The starting design is a 69-residue helical minibinder, modelled against a minor capsid protein.

Target sequence: MTVKINNIDLSEYITECDLRHSCRGESTSYSLNGTAYTDRFGDFKISGSVAFGIIPAAKWNSVFNILKSSSFTLEVNGDSYTVHAKGDISAPYAFTDVKLGDCYKDVSVEVEEI

Starting binder: SKKKKVFKAFERHPEIVESLIENENFEKDPEGYELFVALWEQITKILKMDISKKEFKKYLKEKKKKKLQ

Folding the sequences together gives this model.
């Protein structure tokens, strides 16, 4: 799985990326015989979560500055979306490694396509 | 195989794996051991496999030997 945020390759730090697709302008009606007719206005949009495993603080700080923006590009397996982060973002300190420095883990960010 | 999948997962986390195999005393270094446990949990979760810490340590040591070849 390849994950990039603003063209920064973060695949090494991502443990899970669960994206859902839905059509926000969808309406369903039914005929007298019970046949469903679904009308859609606009494209399918994504929402979901991006989970980080172990990530060095220096890398996380650059990612966090992007996540604070009003929008950013999320690319998953070559598919690009313009999204924004939803809710609070926290990165709990885990440990300090002699080579990696300070590390965070178990960071999850909710995203929604604009 | 389990070993093949774990080695493939190591290739996905090159920076962390490099740090562990360069720390020859990670088992006795509290910070190095925390990194080991965290990576073990992360890879076990990604692969959805039952991998013991002993097996995982063995795979890390094999990865180190292959790097030196």
């Amino acid at each position: 799985m390849t994950v990039k945020i603003n063209n920064i390759d973060l695949s090494e730090y991502i443990t899970e990326c669960d994206l859902r697709h839905s059509c926000r302008g969808e309406s369903t009606s039914y005929s007298l015989n019970g046949t469903a007719y679904t009308d859609r206005f606009g494209d399918f949009k994504i929402s979901g979560s991006v989970a980080f495993g172990i990530i060095p603080a220096a890398k996380w700080n650059s990612v966090f500055n992007i996540l604070k923006s009003s929008s950013f590009t999320l690319e998953v397996n070559g598919d690009s979306y313009t999204v924004h982060a939803k809710g609070d973002i926290s990165a709990p300190y885990a440990f300090t490694d002699v080579k990696l420095g300070d590390c965070y883990k178990d960071v999850s960010v909710e995203v929604e396509e604009i | 195989s389990k070993k093949k999948k774990v080695f493939k997962a190591f290739e996905r986390h090159p920076e962390i794996v490099e740090s562990l195999i360069e720390n020859e005393n990670f088992e006795k270094d509290p910070e190095g051991y925390e990194l080991f446990v965290a990576l073990w949990e992360q890879i076990t979760k990604i692969l959805k496999m039952d991998i013991s810490k002993k097996e995982f340590k063995k795979y890390l040591k094999e990865k180190k030997k292959k790097k030196l070849q």

The binder leans on the target with its second and third helices. Binder Ile16, Leu35 and Ala38 gather around target Ile54, with the latter two also reaching target Phe95, and binder Gln42 hydrogen-bonds to the backbone of that same Ile54. Binder Glu22 and Glu41 form salt bridges with target Lys99 and Lys105.

Every structure and outcome here comes from computation, with nothing measured in an assay. Each round mutates the best binder so far, called the parent sequence.

What's the binding verdict on Glu15 to Lys with Gln42 to Tyr?

Prediction: Unfavorable, with much weaker binding. In the parent, binder Glu15 hydrogen-bonds to target Glu12 and Tyr13, while binder Gln42 fits against target Thr15 and Gly53. The variant has no reliable placement. A tyrosine ring may be too bulky here, but either mutation could be responsible.

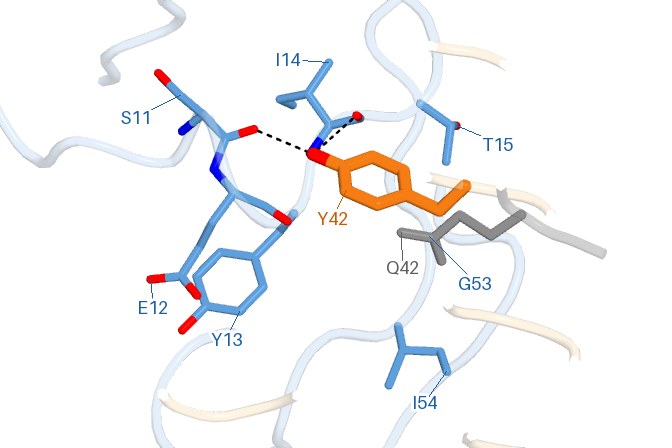
Gln42 to Tyr near target Thr15, Gly53 and Ile54, with the old side chain gray, the new one orange and target residues blue. Each close-up shows one of several predicted models, with close polar atoms joined by dashes; the discussion ignores those that don't recur across predictions.

Does Leu35 to Phe enhance binding?

Prediction: No, it greatly reduces binding. Leu35, on the third helix, nestles among target Ile54, Phe95 and Leu100. Phenylalanine is also hydrophobic, yet the model cannot settle on a complex. Perhaps this sequence has trouble accommodating the larger, rigid ring.

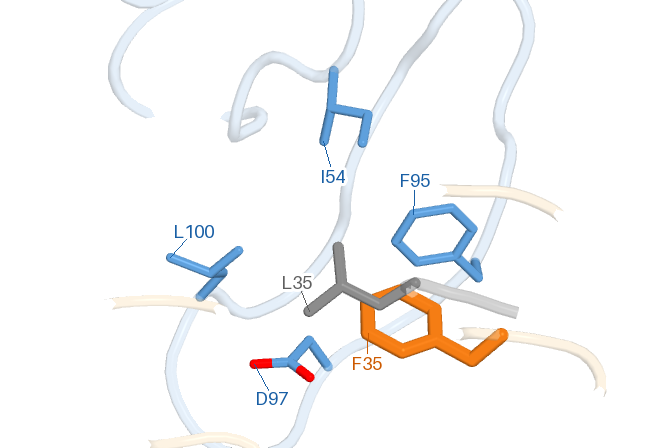
Leu35 to Phe, laid onto the parent's pose, near target Ile54, Phe95 and Leu100.

Should Glu22 to Arg with Leu35 to Lys bind worse than the parent sequence?

Prediction: Yes, far worse. No convincing complex emerges. Arg22 would bring a positive charge to target Lys99 in place of a salt bridge, and Lys35 would push another into the hydrophobic patch. Both are plausible causes.

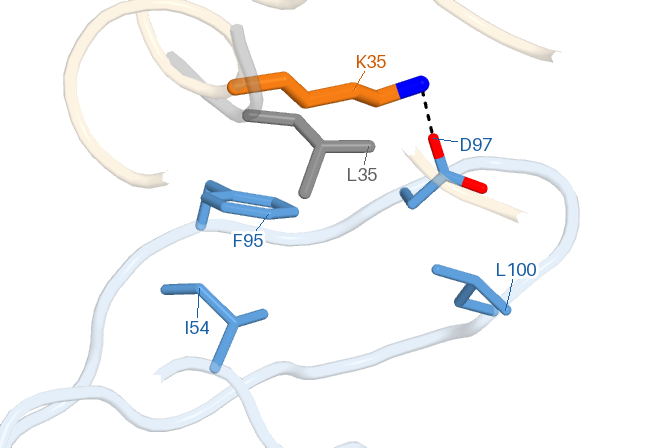
Leu35 to Lys near target Ile54, Phe95 and Leu100.

What's the verdict on Ile16 to Glu?

Prediction: Unfavorable, with binding much weaker. Ile16, on the second helix, rests against target Ile54, and without it the docking becomes uncertain. A carboxylate probably pays too much to shed water beside a nonpolar partner.

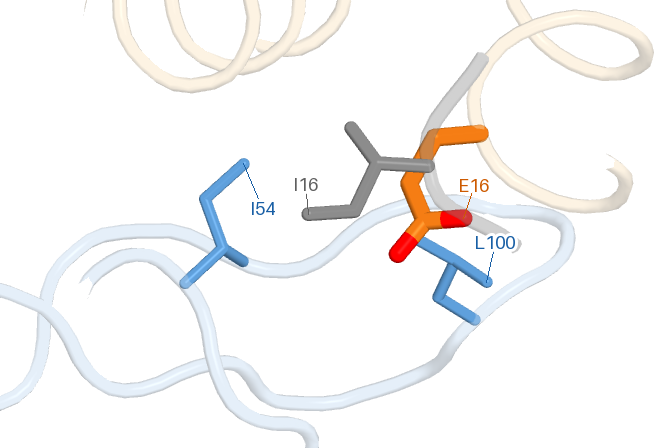
Ile16 to Glu near target Ile54 and Leu100.

Do Glu15 to Arg, Glu18 to Gly, Glu31 to Ala and Lys45 to Arg together enhance binding?

Prediction: No, they reduce it. Arg45 gains a salt bridge with target Asp106, but Arg15 loses the glutamate's hydrogen bonds and only grazes target Glu12, Tyr13 and Leu100. Ala31 hardly reaches target Thr96, and Gly18 gives up a faint contact with target Lys99. The new bridge apparently cannot offset these losses.

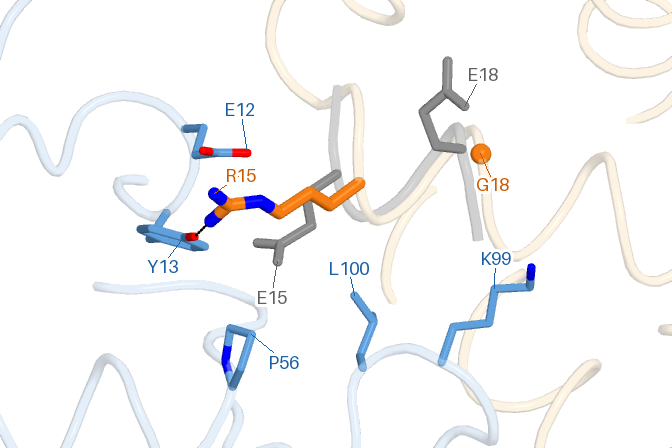
Glu15 to Arg and Glu18 to Gly near target Glu12, Tyr13, Lys99 and Leu100.

Should Glu15 to Val with Glu22 to Lys bind worse than the parent?

Prediction: Yes, much worse. The binder has no dependable position. Valine's side chain cannot hydrogen-bond to target Tyr13, and Lys22 would face the like charge of target Lys99. Their separate effects are unknown.

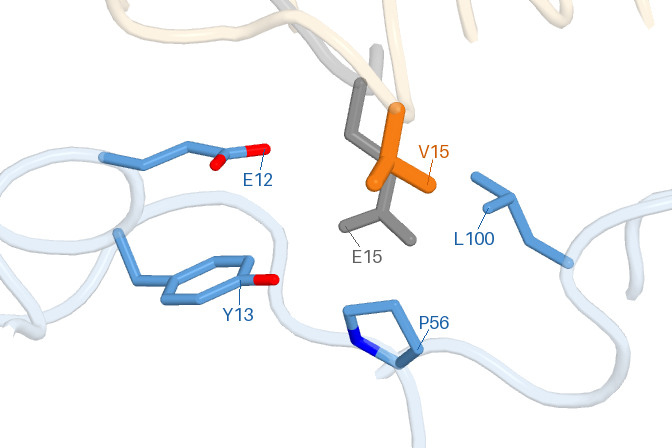
Glu15 to Val near target Glu12, Tyr13 and Leu100.

What's the verdict on Arg12 to Asn, His13 to Arg, Ile16 to Leu and Thr44 to Ser?

Prediction: Favorable, with stronger binding. Leu16 keeps the contact with target Ile54 and adds both packing and a backbone hydrogen bond with target Glu12. Arg13, in the loop before the second helix, lies against that glutamate, where histidine had bonded to its backbone. Binder Leu39 now reaches target Ile54 too. Asn12 makes only a glancing contact and Ser44 no steady one. Closer packing may explain the gain, though no single mutation can claim it. All four enter the parent sequence.

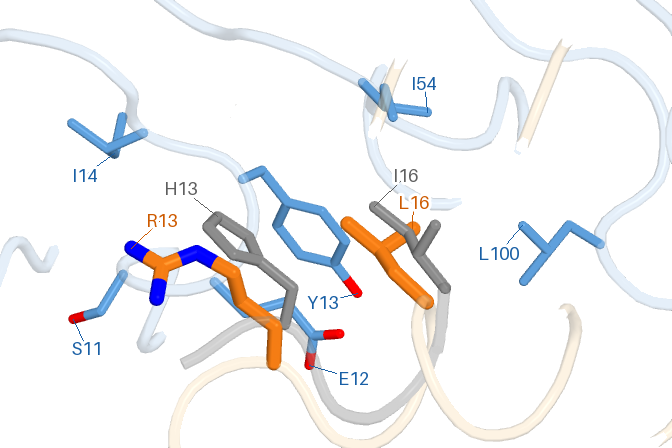
Ile16 to Leu and His13 to Arg near target Glu12, Tyr13 and Ile54.

Does Glu15 to Leu with Ser19 to Thr enhance binding?

Prediction: No, binding is about the same. Leu15 keeps the backbone bond to target Glu12 and the contact with target Leu100. It loses the hydrogen bond to target Tyr13, but also removes a negative charge near target Glu12, so the effects may cancel. Thr19 stays against target Lys99 and Leu100 without serine's bond to target Asp97. The parent is kept.

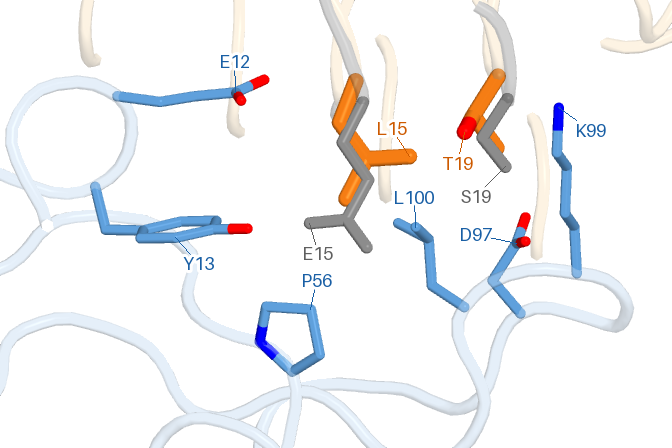
Glu15 to Leu and Ser19 to Thr near target Glu12, Tyr13, Asp97 and Leu100.

Should Asn12 to Val, Arg13 to Lys, Glu31 to Phe and Ile46 to Met together bind worse than the parent?

Prediction: Yes, far worse. Met46 loses isoleucine's contact with target Thr15, and binder Gln42 trades its hydrogen bond to target Ile54 for simple packing. Yet Phe31 still meets target Thr96, Val12 still brushes target Glu12, and Lys13 gains a bond to that glutamate's backbone. The contacts do not fully explain so large a drop.

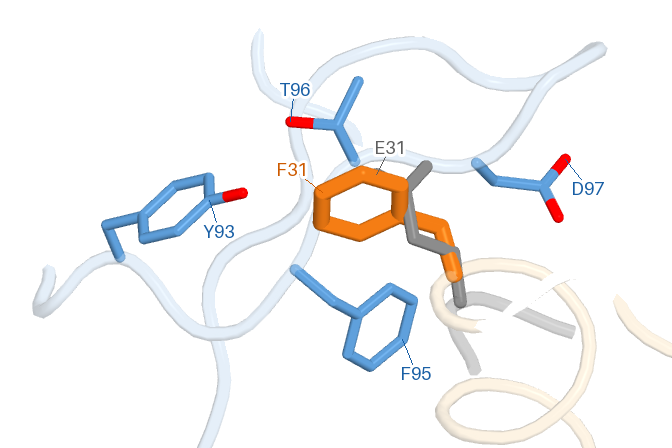
Glu31 to Phe near target Tyr93, Phe95 and Thr96.

What's the verdict on Gln42 to Met?

Prediction: Unfavorable, with much weaker binding. Methionine is similar in size, but cannot replace the amide's hydrogen bond to the backbone of target Ile54. The model finds no trustworthy arrangement, suggesting that this parent depends on that bond.

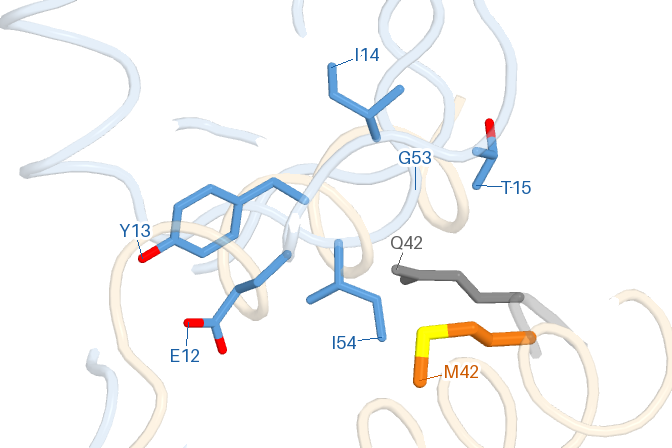
Gln42 to Met, laid onto the parent's pose, near target Thr15, Gly53 and Ile54.

Does Asn12 to Arg with Gln42 to Met enhance binding?

Prediction: No, it sharply reduces binding. The complex is again unresolved. Binder position 12, on the first helix, has only ever skimmed the target, and restoring its arginine does not make up for losing the glutamine.

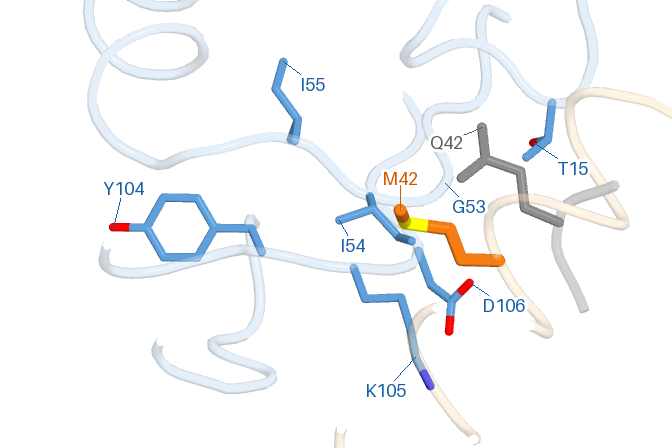
Gln42 to Met, laid onto the parent's pose, near target Thr15, Ile54 and Lys105.

Should Glu34 to Arg with Gln42 to Met bind worse than the parent?

Prediction: No, it should bind better. Met42 now lies across target Thr15, Gly53 and Ile54. Binder Arg13 meets target Tyr13 and bonds to the backbone of target Ile54, perhaps standing in for the glutamine. Binder Glu31 gains a hydrogen bond to target Tyr93, while binder Glu15 and Leu16 lose theirs around target Glu12 and Tyr13.

Since Met42 alone fares badly, Arg34 makes the difference in this pairing. Its contacts do not show why: glutamate rested on target Phe95, whereas arginine only grazes target Tyr93, Ala94 and Phe95. Both mutations are carried forward.

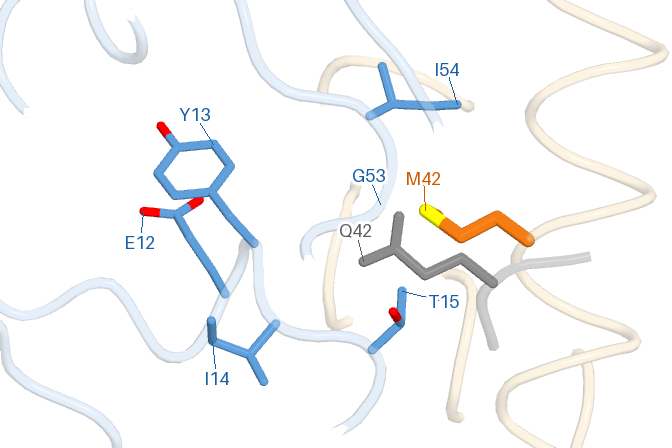
Gln42 to Met near target Tyr13, Thr15, Gly53 and Ile54.

What's the verdict on Asn12 to His with Arg34 to Tyr?

Prediction: Unfavorable, with far weaker binding. The binder docks differently. Tyr34 leaves the neighborhood of target Phe95 for target Tyr13 and Ile54, bonding to the latter's backbone, and His12 has no lasting contact. The tyrosine's new contacts seem to come at the expense of the parent's arrangement.

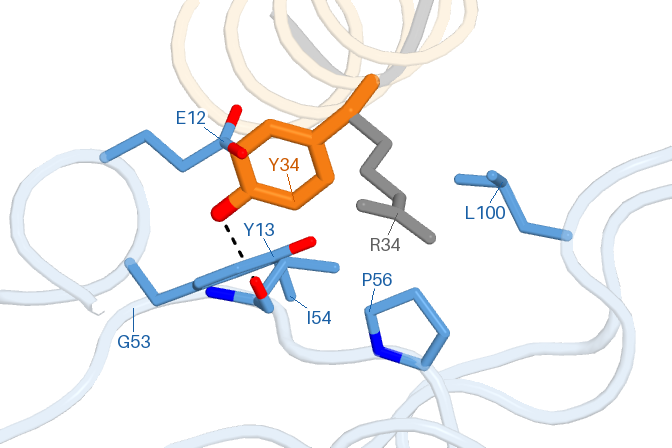
Arg34 to Tyr, with the old binder laid onto the new pose, near target Tyr13 and Ile54.

Does Glu41 to Pro enhance binding?

Prediction: No, it greatly reduces binding. No credible complex forms. Proline removes the salt bridge to target Lys105 and, lacking a backbone NH, probably distorts the third helix right beside binder Met42.

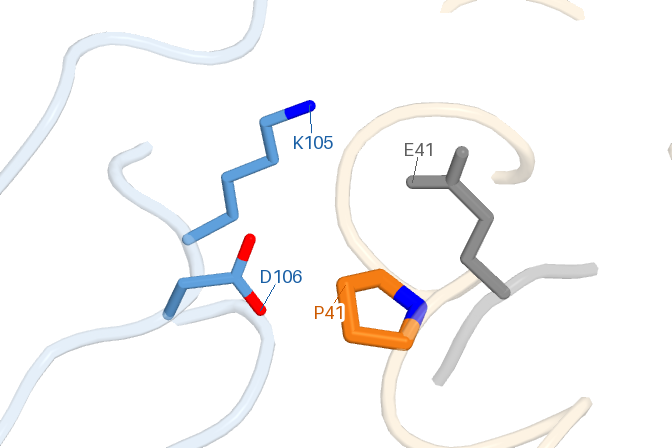
Glu41 to Pro, laid onto the parent's pose, near target Lys105 and Asp106.

Should Leu16 to Val bind worse than the parent?

Prediction: Yes, much worse. Val16 loses touch with target Ile54 and the binder shifts. Binder Arg13 lets go of target Tyr13 and Ile54, and binder Glu31 loses its bond to target Tyr93. Leucine and isoleucine both reach target Ile54, so valine is probably just too short.

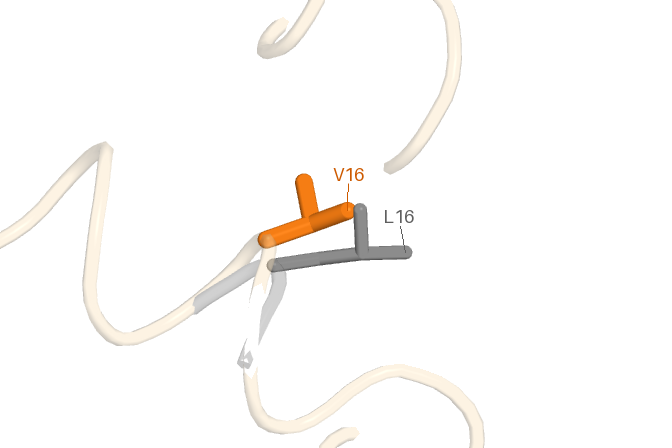
Leu16 to Val, with the old binder laid onto the new pose and no target residue close enough to draw.

What's the verdict on Glu31 to Asn with Leu35 to Phe?

Prediction: Favorable, with stronger binding. Leu35 touches only target Phe95 in this parent, whereas Phe35 spans target Phe95, Asp97 and Leu100. Asn31 keeps the hydrogen bond to target Tyr93 but drops the contacts with target Thr96. Binder Leu39 regains target Ile54, while binder Met42 slips off target Thr15.

The ring appears to cover the patch better here. Its earlier failure suggests that it needs the right surroundings, whether Asn31 or the mutations accumulated since. Both changes join the parent sequence.

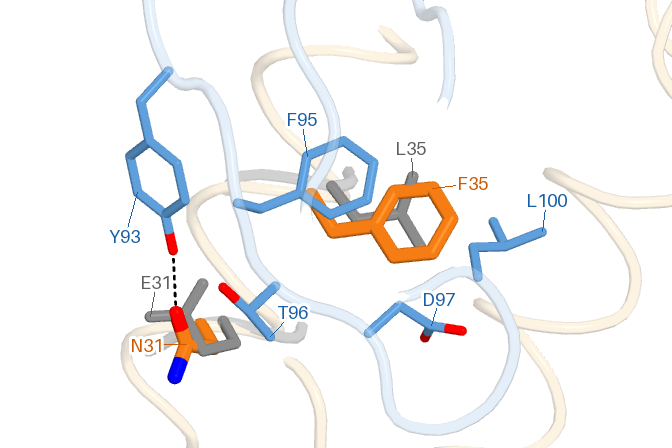
Glu31 to Asn and Leu35 to Phe near target Tyr93, Phe95, Asp97 and Leu100.

Does Pro14 to Ser enhance binding?

Prediction: Yes, it enhances binding. Pro14, near the start of the second helix, has no steady contact in this parent, and serine only brushes target Glu12. However, binder Glu15 and Leu16 recover their backbone bonds to that glutamate, and Glu15 its bond to target Tyr13. In exchange, binder Arg13 releases target Tyr13 and Ile54, and binder Ser19 its bond to target Asp97. A more flexible residue may let the helix end settle better. Ser14 is kept.

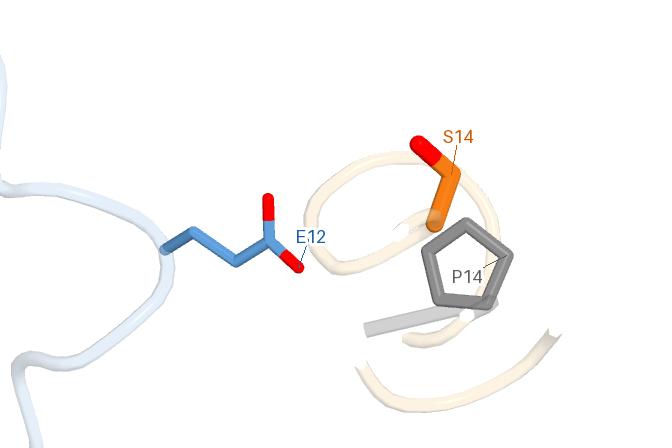
Pro14 to Ser beside target Glu12.

Should Ser19 to Tyr, Arg34 to Lys, Ala38 to Glu and Lys45 to Asp together bind worse than the parent?

Prediction: Yes, far worse. The model cannot place this variant with confidence. Glu38 would put a charge where alanine tucks against target Ile54 and Phe95, and Tyr19 may crowd target Leu100. Asp45 shortens a side chain resting on target Thr15, and Lys34 replaces the arginine that rescued Met42. Any of them could contribute.

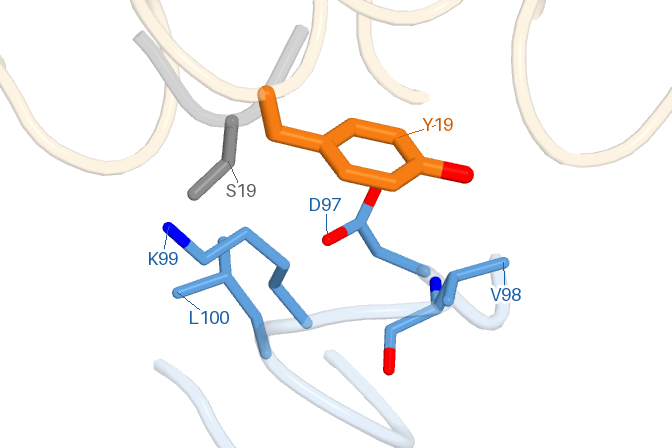
Ser19 to Tyr, laid onto the parent's pose, near target Asp97, Lys99 and Leu100.

What's the verdict on Phe35 to Trp with Met42 to Arg?

Prediction: Unfavorable, with much weaker binding. No clear binding mode remains. Tryptophan may outgrow the space among target Ile54, Phe95, Asp97 and Leu100, while arginine brings charge to methionine's seat against target Tyr13, Thr15, Gly53 and Ile54. The two effects cannot be separated.

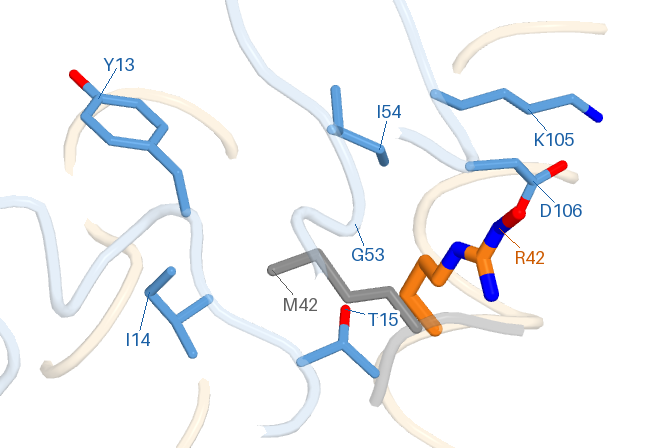
Met42 to Arg near target Tyr13, Thr15, Gly53 and Ile54.

The best design overall is the one from the Pro14 to Ser round. It carries Asn12, Arg13, Ser14, Leu16, Asn31, Arg34, Phe35, Met42 and Ser44, has a confidently modelled interface, and is predicted to bind far better than the starting design.

Final binder: SKKKKVFKAFENRSELVESLIENENFEKDPNGYRFFVALWEMISKILKMDISKKEFKKYLKEKKKKKLQ

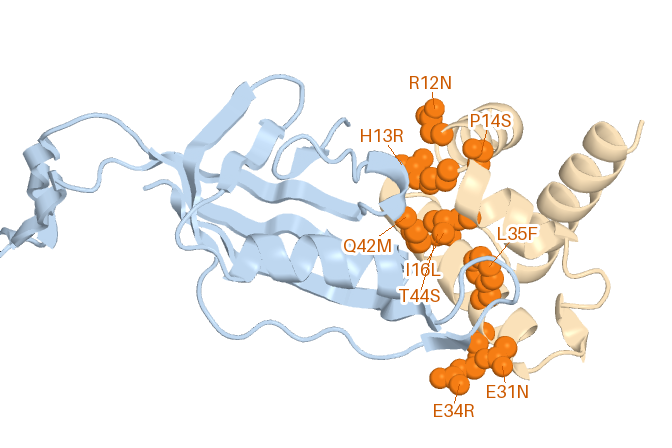
The whole final complex, with the target pale blue, the binder pale orange and side chains that differ from the start as orange spheres.

The predictions favor a binder that covers target Ile54, Phe95 and Leu100 with well-fitted nonpolar side chains. That means leucine's reach at binder position 16, a small alanine at 38, and support from Leu39. Phenylalanine at 35 and methionine at 42 belong in the best design, but each fails when first tried alone: Phe35 succeeds in a later parent alongside Asn31, and Met42 alongside Arg34.

Around that core, the predictions favor backbone hydrogen bonds from binder positions 15 and 16 to target Glu12, helped by serine at 14, and a polar residue at 31 that can bond to target Tyr93. The best design also keeps binder Ile46 against target Thr15, and acidic residues at 22 and 41 facing target Lys99 and Lys105. Binder Glu15 is negotiable, since leucine is tolerated there together with Thr19.

The things to avoid are a charged or shortened side chain at 16 and a proline at 41 within the third helix. Charges at 35, 38 or 42, tryptophan at 35 and a positive residue at 22 also look risky, though they appear only in combination with other mutations.